# Shaping a nanobody against a Nudix hydrolase domain

Our target is a Nudix hydrolase domain-containing protein from Cytophagales, possibly just one domain of it. The site spans several strands, a helical stretch and neighbouring loops.

Target sequence: MPSSNASVSDPLLQAYAGIARVRVCGLLVQDGTLLLTAHRGLLPRQLSFWSPPGGGWQFGETLQQCLAREFEEETGLAVTVGRFLHLHEFKGPGLQALELFFEVQPTQAGSTPRLGHDPEHGPEAQLLTELAFLTPRQLGQLLPTQVHPVLRDIISTDDVFIPQVRFQ

Starting nanobody: QVQLVQSGGGLVQAGGSLRLSCAASVRNIRINSMGWYRQAPGKQRELVADIVSETIPDYADSGKGRFTISRDNAKNTVYLQMNRLKPEDTAVYYCHARLIGGSREEAWGQGTQVTVSS

Co-folded model of the target and the binder:
């Protein structure tokens, strides 16, 4: 398997340069907190970036299949995919994606999440570094550049259930 | 199955500093957050500070700007540095941890007295 496929910082950005993507992400809310992943920053000493678990839509799968697969890869949880919530257009240097956000819930109550990893990449190549439940207050302590736009300025986890469409 | 062992505390004059320490013994259970609560006589237990990861602290207003929480995930240990202490900070301080597992259960330390004299 290609060693660069799982890296978000350098090799993945290079592999997808000039290619628009569809990404699917899951919003799992429990007890006023969100289950989020952190990815290591691209620059030395750059702070981590926190976002809902998710990933790229692949040919041959539905959006719901994609989300269940990606969510389990990153968090170890089997989830059921619920209602569609947000559509986000992302456009940055060398990276374009249409991002779709769905509500998710663990298929089995009481399941324990765990930080995923790609066994084909050593620890120094892994960009997924943390998995935790965060409150909106905790998210508010982060710099705007450390938090996915879908989570910025929320006051309550209820805010993520108000459907929104964001085009650039 | 999580035991929290606290150290630090004691008597200090107003304006002084103390550092509290709390180590968690963990058996295959990951800790989502660790932090500190306090309880003064006749009052309810209240949050002082909480930290997720090593990098996302959250402070109650009473200690903001004077208290610093830090966490060493490799040692499952949380620290609270308390500076410019006031008599109003006098309380029993309890270490707290919330687990990431499916039960989402909490663990509490034994408590340590902090007394700030005027």

Every structure here is computed, and every verdict on binding comes from a prediction rather than a measurement. Numbering is sequential along each chain and follows no antibody scheme.

The starting design, our current lead, uses all three binding loops: CDR1 and CDR3 meet the target around its Phe133, while CDR2 reaches from target Glu130 to Arg137.

## CDR1 and CDR2 along the strand and helix

Is predicted binding gained or reduced with Asn32Leu in CDR1? Reduced, and sharply. Asn32 rests against target Phe133 and hydrogen-bonds to its backbone. A leucine side chain cannot make that bond, which may be why the variant has no reliable placement on the target.

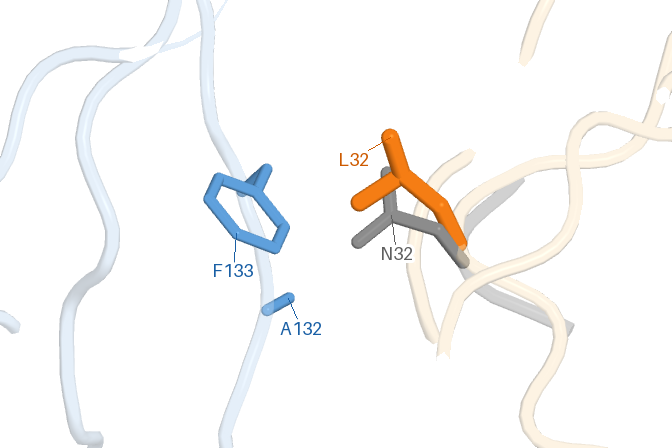
Asn32Leu, overlaid on the earlier pose, with the old side chain gray, the new one orange, and target Ala132 and Phe133 blue. Only one of the repeated predictions is pictured each time, with dashes for its possible hydrogen bonds; the description keeps to bonds found in a majority of the models.

Can you tell whether Asp50Trp in CDR2 affects binding? It seems to: predicted binding weakens greatly. Asp50 only grazes target Gln138, yet with tryptophan the complex cannot be modelled confidently. Perhaps the large ring does not fit, since a light contact need not mean spare room.

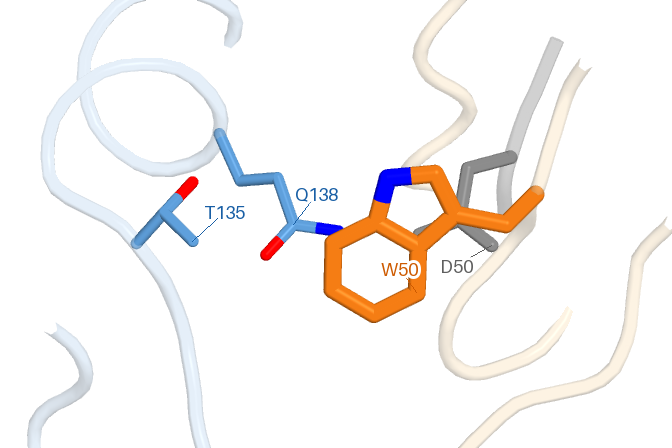
Asp50Trp beside target Thr135 and Gln138.

Is a variant with Ile56Phe and Tyr59His, both in CDR2, expected to bind worse? Yes, far worse. Ile56 nestles among target Trp50, Leu134, Gln138 and Leu142, and the backbone of binder Tyr59 hydrogen-bonds to target Arg137. The variant has no dependable pose. Phenylalanine may crowd the isoleucine's patch, but we cannot separate the two replacements.

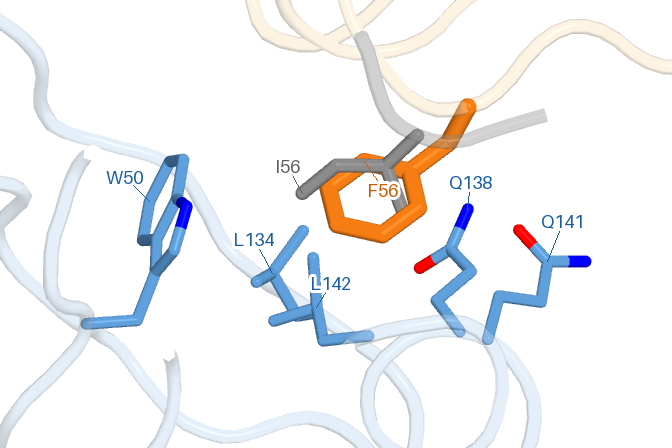
Ile56Phe among target Trp50, Leu134, Gln138, Gln141 and Leu142.

Is the interaction likely to be reinforced by Pro57His in CDR2? No, it is predicted to be badly undermined. Either residue just brushes target Gln141, and binder Asp58 even gains packing and a hydrogen bond there. The contacts do not explain the loss; possibly proline's rigidity helps shape the loop.

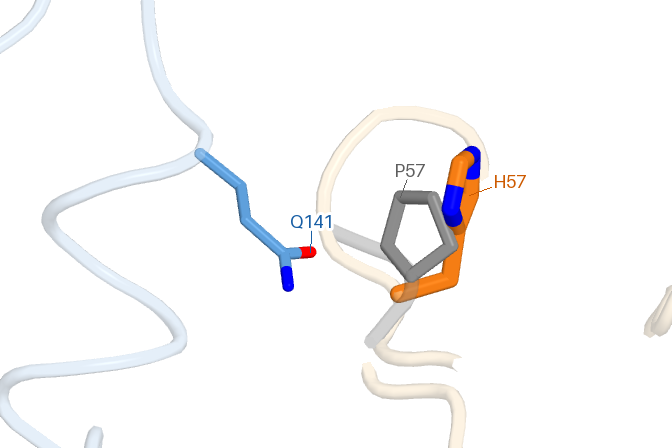
Pro57His next to target Gln141.

Does Ser53His in CDR2 cost us anything? Yes, much of the predicted binding is lost. Ser53 hydrogen-bonds to target Glu130, whereas the histidine variant finds no convincing position. Histidine can also donate a hydrogen bond, but its ring may not fit where a small hydroxyl does.

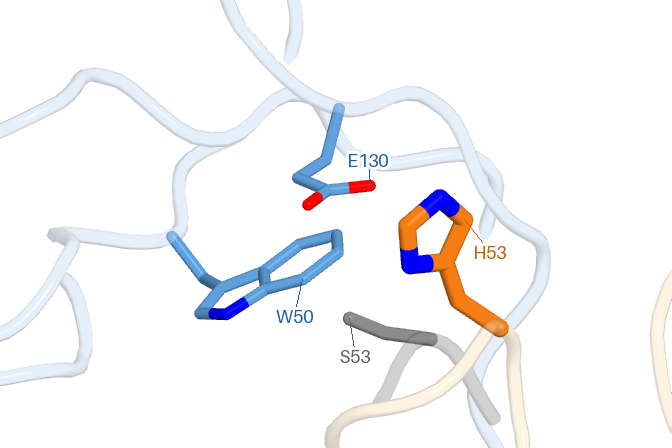
Ser53His near target Trp50 and Glu130.

Would adopting Asn32Ser together with Asp50Glu improve our hit? No, the prediction is a major setback, and the binder's placement becomes uncertain. Serine may be too short to reach the backbone of target Phe133, or glutamate too long beside target Gln138. This step cannot tell us which matters.

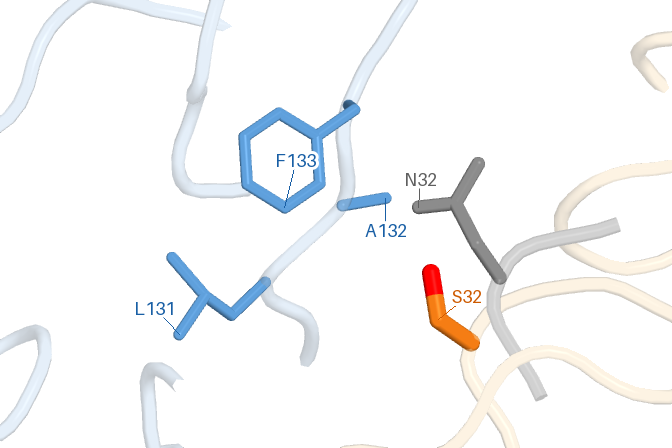
Asn32Ser alongside target Leu131, Ala132 and Phe133.

## CDR3 and the neighbouring binder loops

Is modelled binding gained or reduced with Arg104Asn in CDR3? Neither; it is about the same. Arg104 forms a salt bridge with target Asp31, which the shorter, neutral asparagine scarcely reaches. The bridge apparently adds little, as often happens where water competes for the charges. The starting design remains the current lead.

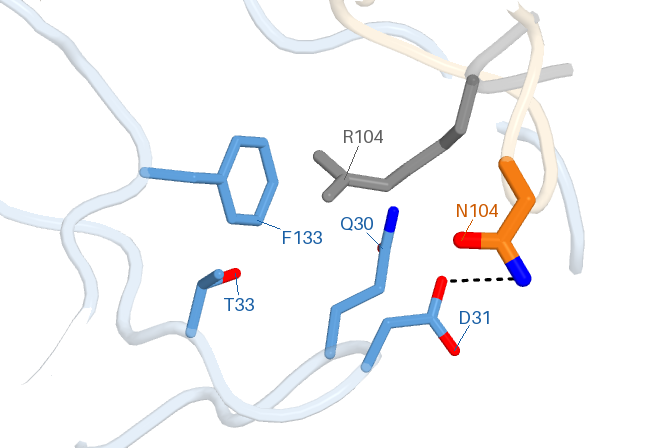
Arg104Asn with target Gln30, Asp31, Thr33 and Phe133.

Does pairing Ile29Ser in CDR1 with Ile100Leu in CDR3 affect binding? It seems to: predicted binding improves. Neither residue at binder position 29 keeps in contact with the target, and Leu100 lies against target Pro113 and Phe133 just as isoleucine does. Leucine's different branching might fit better, or serine might suit its loop, but the contacts settle nothing. Both replacements enter the current lead.

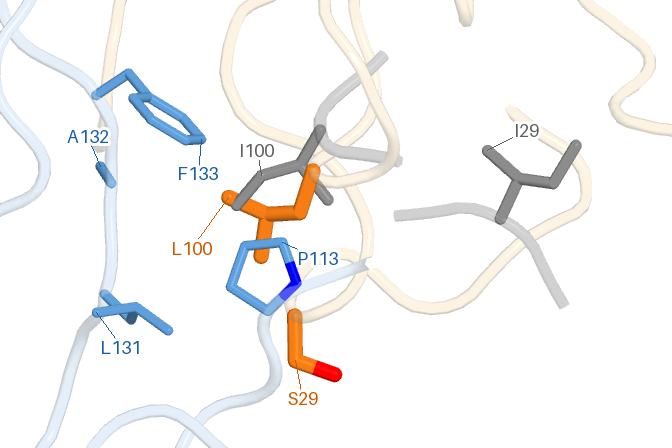
Ile100Leu and Ile29Ser, shown with target Pro113, Leu131, Ala132 and Phe133.

Is the Asp50Tyr variant going to bind worse? Yes, worse in the prediction. Aspartate's faint touch on target Gln138 disappears, and tyrosine makes no lasting contact in return. Taken with tryptophan, this suggests that an aromatic ring is a poor substitute for the short acid here.

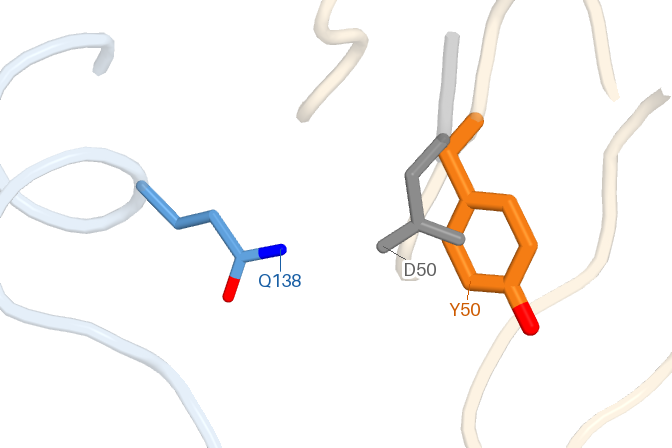
Asp50Tyr beside target Gln138.

Is the interaction likely to be reinforced by Gly101Thr in CDR3? Yes, the modelled interaction is stronger. Glycine grazes only target Thr112, while threonine also brushes Ser111, Pro113 and Phe133. These light touches may add up, or the branched side chain may steady a flexible loop. We carry Thr101 forward.

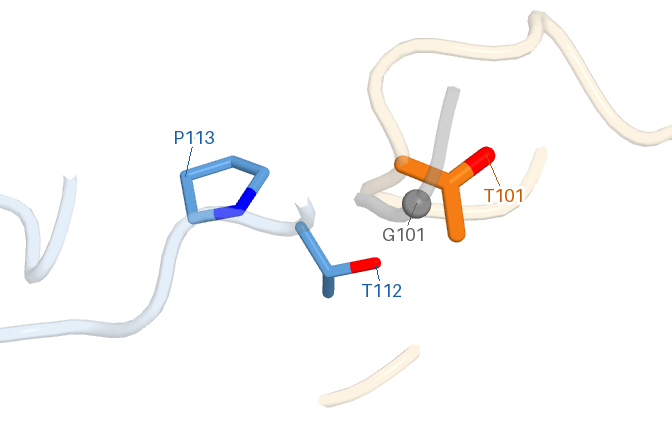
Gly101Thr near target Thr112 and Pro113.

## The hydrophobic patch and the strand beside it

Does Ile56Leu cost us anything? Yes, predicted binding drops. Leucine keeps the packing against target Leu134 and Leu142 but loses it against Trp50 and Gln138. The two side chains are isomers, so this patch appears to select for shape as well as hydrophobicity.

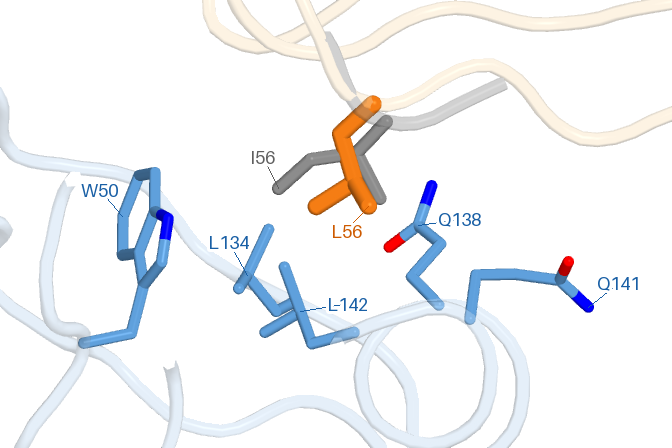
Ile56Leu among target Trp50, Leu134, Gln138, Gln141 and Leu142.

Would swapping the current lead for a variant with Asp50Tyr and Ser53His improve our hit? No, it is a large computed setback. With no trustworthy pose, we cannot say what becomes of the contacts with target Gln138 and Glu130. Each replacement is unfavorable alone, and combining them rescues neither.

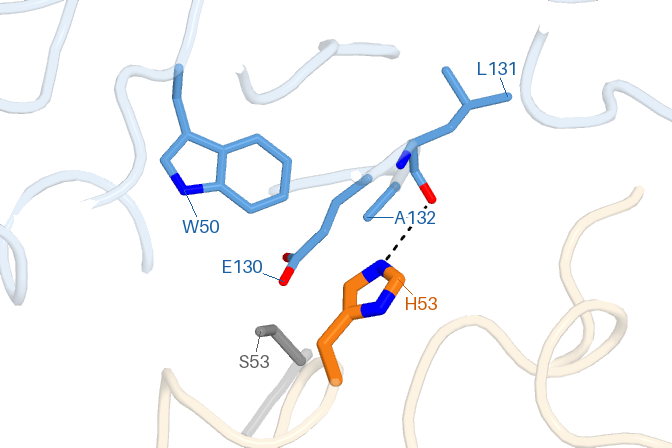
Ser53His with target Trp50, Glu130, Leu131 and Ala132.

Is expected binding gained or reduced with Val52Phe in CDR2 plus Thr101Phe? Greatly reduced. In the current lead, Val52 sits against target Leu134 and Thr101 skims the target loop around Thr112. With both rings present, the binder cannot be placed with confidence. Crowding is plausible at either position.

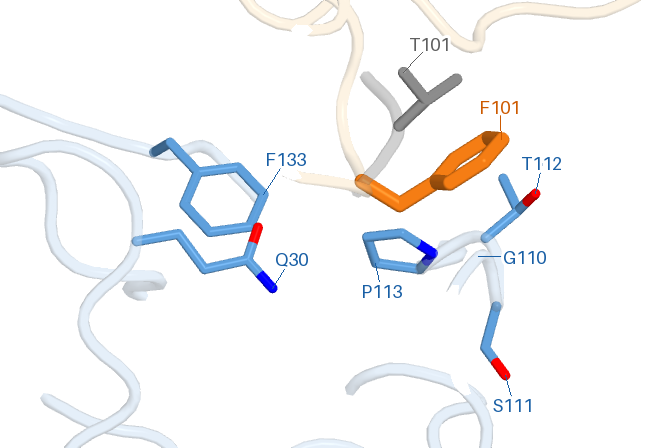
Thr101Phe near target Gln30, Ser111, Thr112, Pro113 and Phe133.

Would you say Asn32Asp affects binding? It seems to: modelled binding weakens. Aspartate preserves both the packing on target Phe133 and the hydrogen bond to its backbone, and binder Arg104 gains packing against target Gln30 and Phe133. Contacts alone leave the decline unexplained. One possibility is the cost of partly burying a charge where a neutral amide serves.

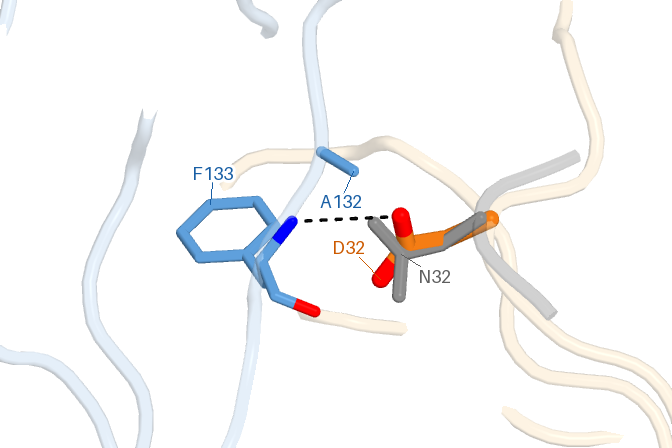
Asn32Asp beside target Ala132 and Phe133.

## The CDR3 tip and the target's loops

Is the Thr101Lys variant predicted to bind worse? Yes, worse. Lysine still brushes target Thr112, Pro113 and Phe133, but misses Ser111 and gains no salt bridge. Since threonine outperforms both glycine and lysine, compact branching may be what this position needs.

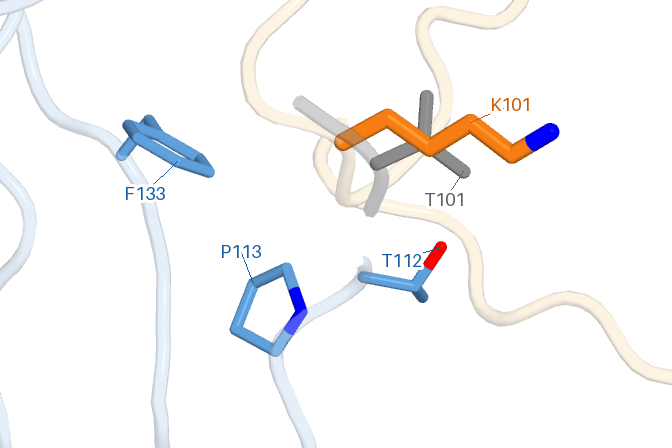
Thr101Lys with target Thr112, Pro113 and Phe133.

Is the interaction likely to be reinforced by Gly102Leu in CDR3? Yes, it is predicted to strengthen. In the current lead, the Gly102 backbone hydrogen-bonds to target Gln30 and to the backbone of target Ser111. Leucine keeps the Gln30 bond and gives up the other, while settling against target Leu77, Pro106, Ala109, Ser111 and Pro113. Binder Arg104 also gains packing on Gln30. Covering this largely nonpolar surface probably outweighs the lost bond, and Leu102 joins the current lead.

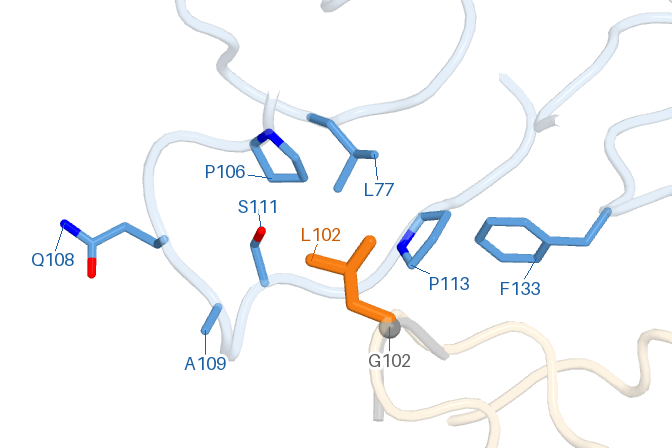
Gly102Leu among target Leu77, Pro106, Ala109, Ser111 and Pro113.

Does Arg104Gly cost us anything? No evident cost; predicted binding holds about level. By now Arg104 leans on target Gln30, without its original salt bridge, and glycine makes no persistent contact. Again the arginine looks dispensable, but with nothing gained, the current lead keeps it.

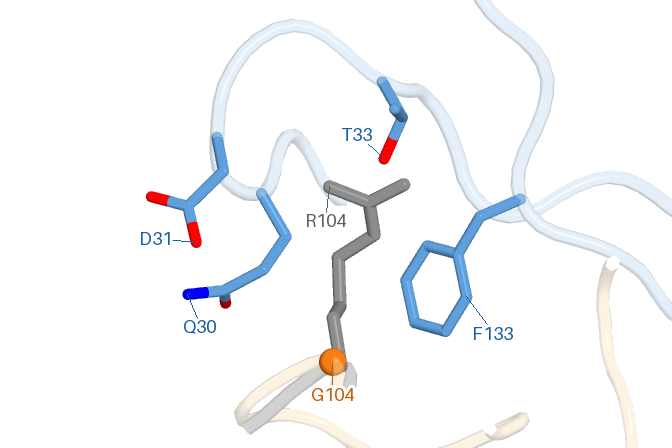
Arg104Gly with target Gln30, Asp31, Thr33 and Phe133.

## The whole interface

The best design carries Ile29Ser, Ile100Leu, Gly101Thr and Gly102Leu. It is predicted to bind far better than the starting nanobody, and its interface is modelled with confidence.

Final sequence: QVQLVQSGGGLVQAGGSLRLSCAASVRNSRINSMGWYRQAPGKQRELVADIVSETIPDYADSGKGRFTISRDNAKNTVYLQMNRLKPEDTAVYYCHARLLTLSREEAWGQGTQVTVSS

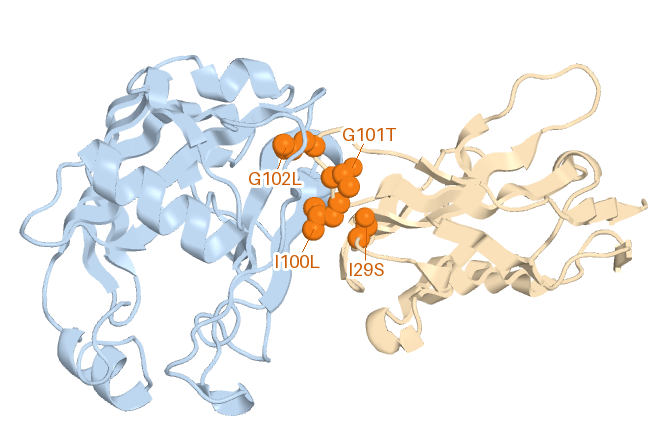
The final complex, with the target pale blue, the binder pale orange, and side chains that differ from the start as orange spheres.

So what does this target want from a binder? The predictions favor aliphatic side chains of the right shape on its nonpolar patches. In CDR2, Val52 and Ile56 cover target Leu134, with Ile56 extending to target Trp50 and Leu142. In CDR3, Leu100 meets target Pro113 and Phe133, and Leu102 covers the surface around target Leu77 and Pro106, with compact Thr101 between them. Leu100's benefit is seen only together with Ser29.

They also favor small polar side chains for hydrogen bonding: neutral Asn32 to the backbone of target Phe133, Ser53 to target Glu130, and Asp50, which bonds to target Gln138 in the final model. Binder Asp58 forms a salt bridge with target Arg137, while framework Lys64 puts a like charge close to that arginine; neither binder position is tested. Binder position 104 appears tolerant.

The predictions argue against aromatic rings at binder positions 50 and 53, leucine or aspartate at 32, leucine at 56, histidine in place of Pro57, and lysine at 101. Phenylalanine at 52, 56 or 101 is suspect too, though that evidence comes only from paired replacements.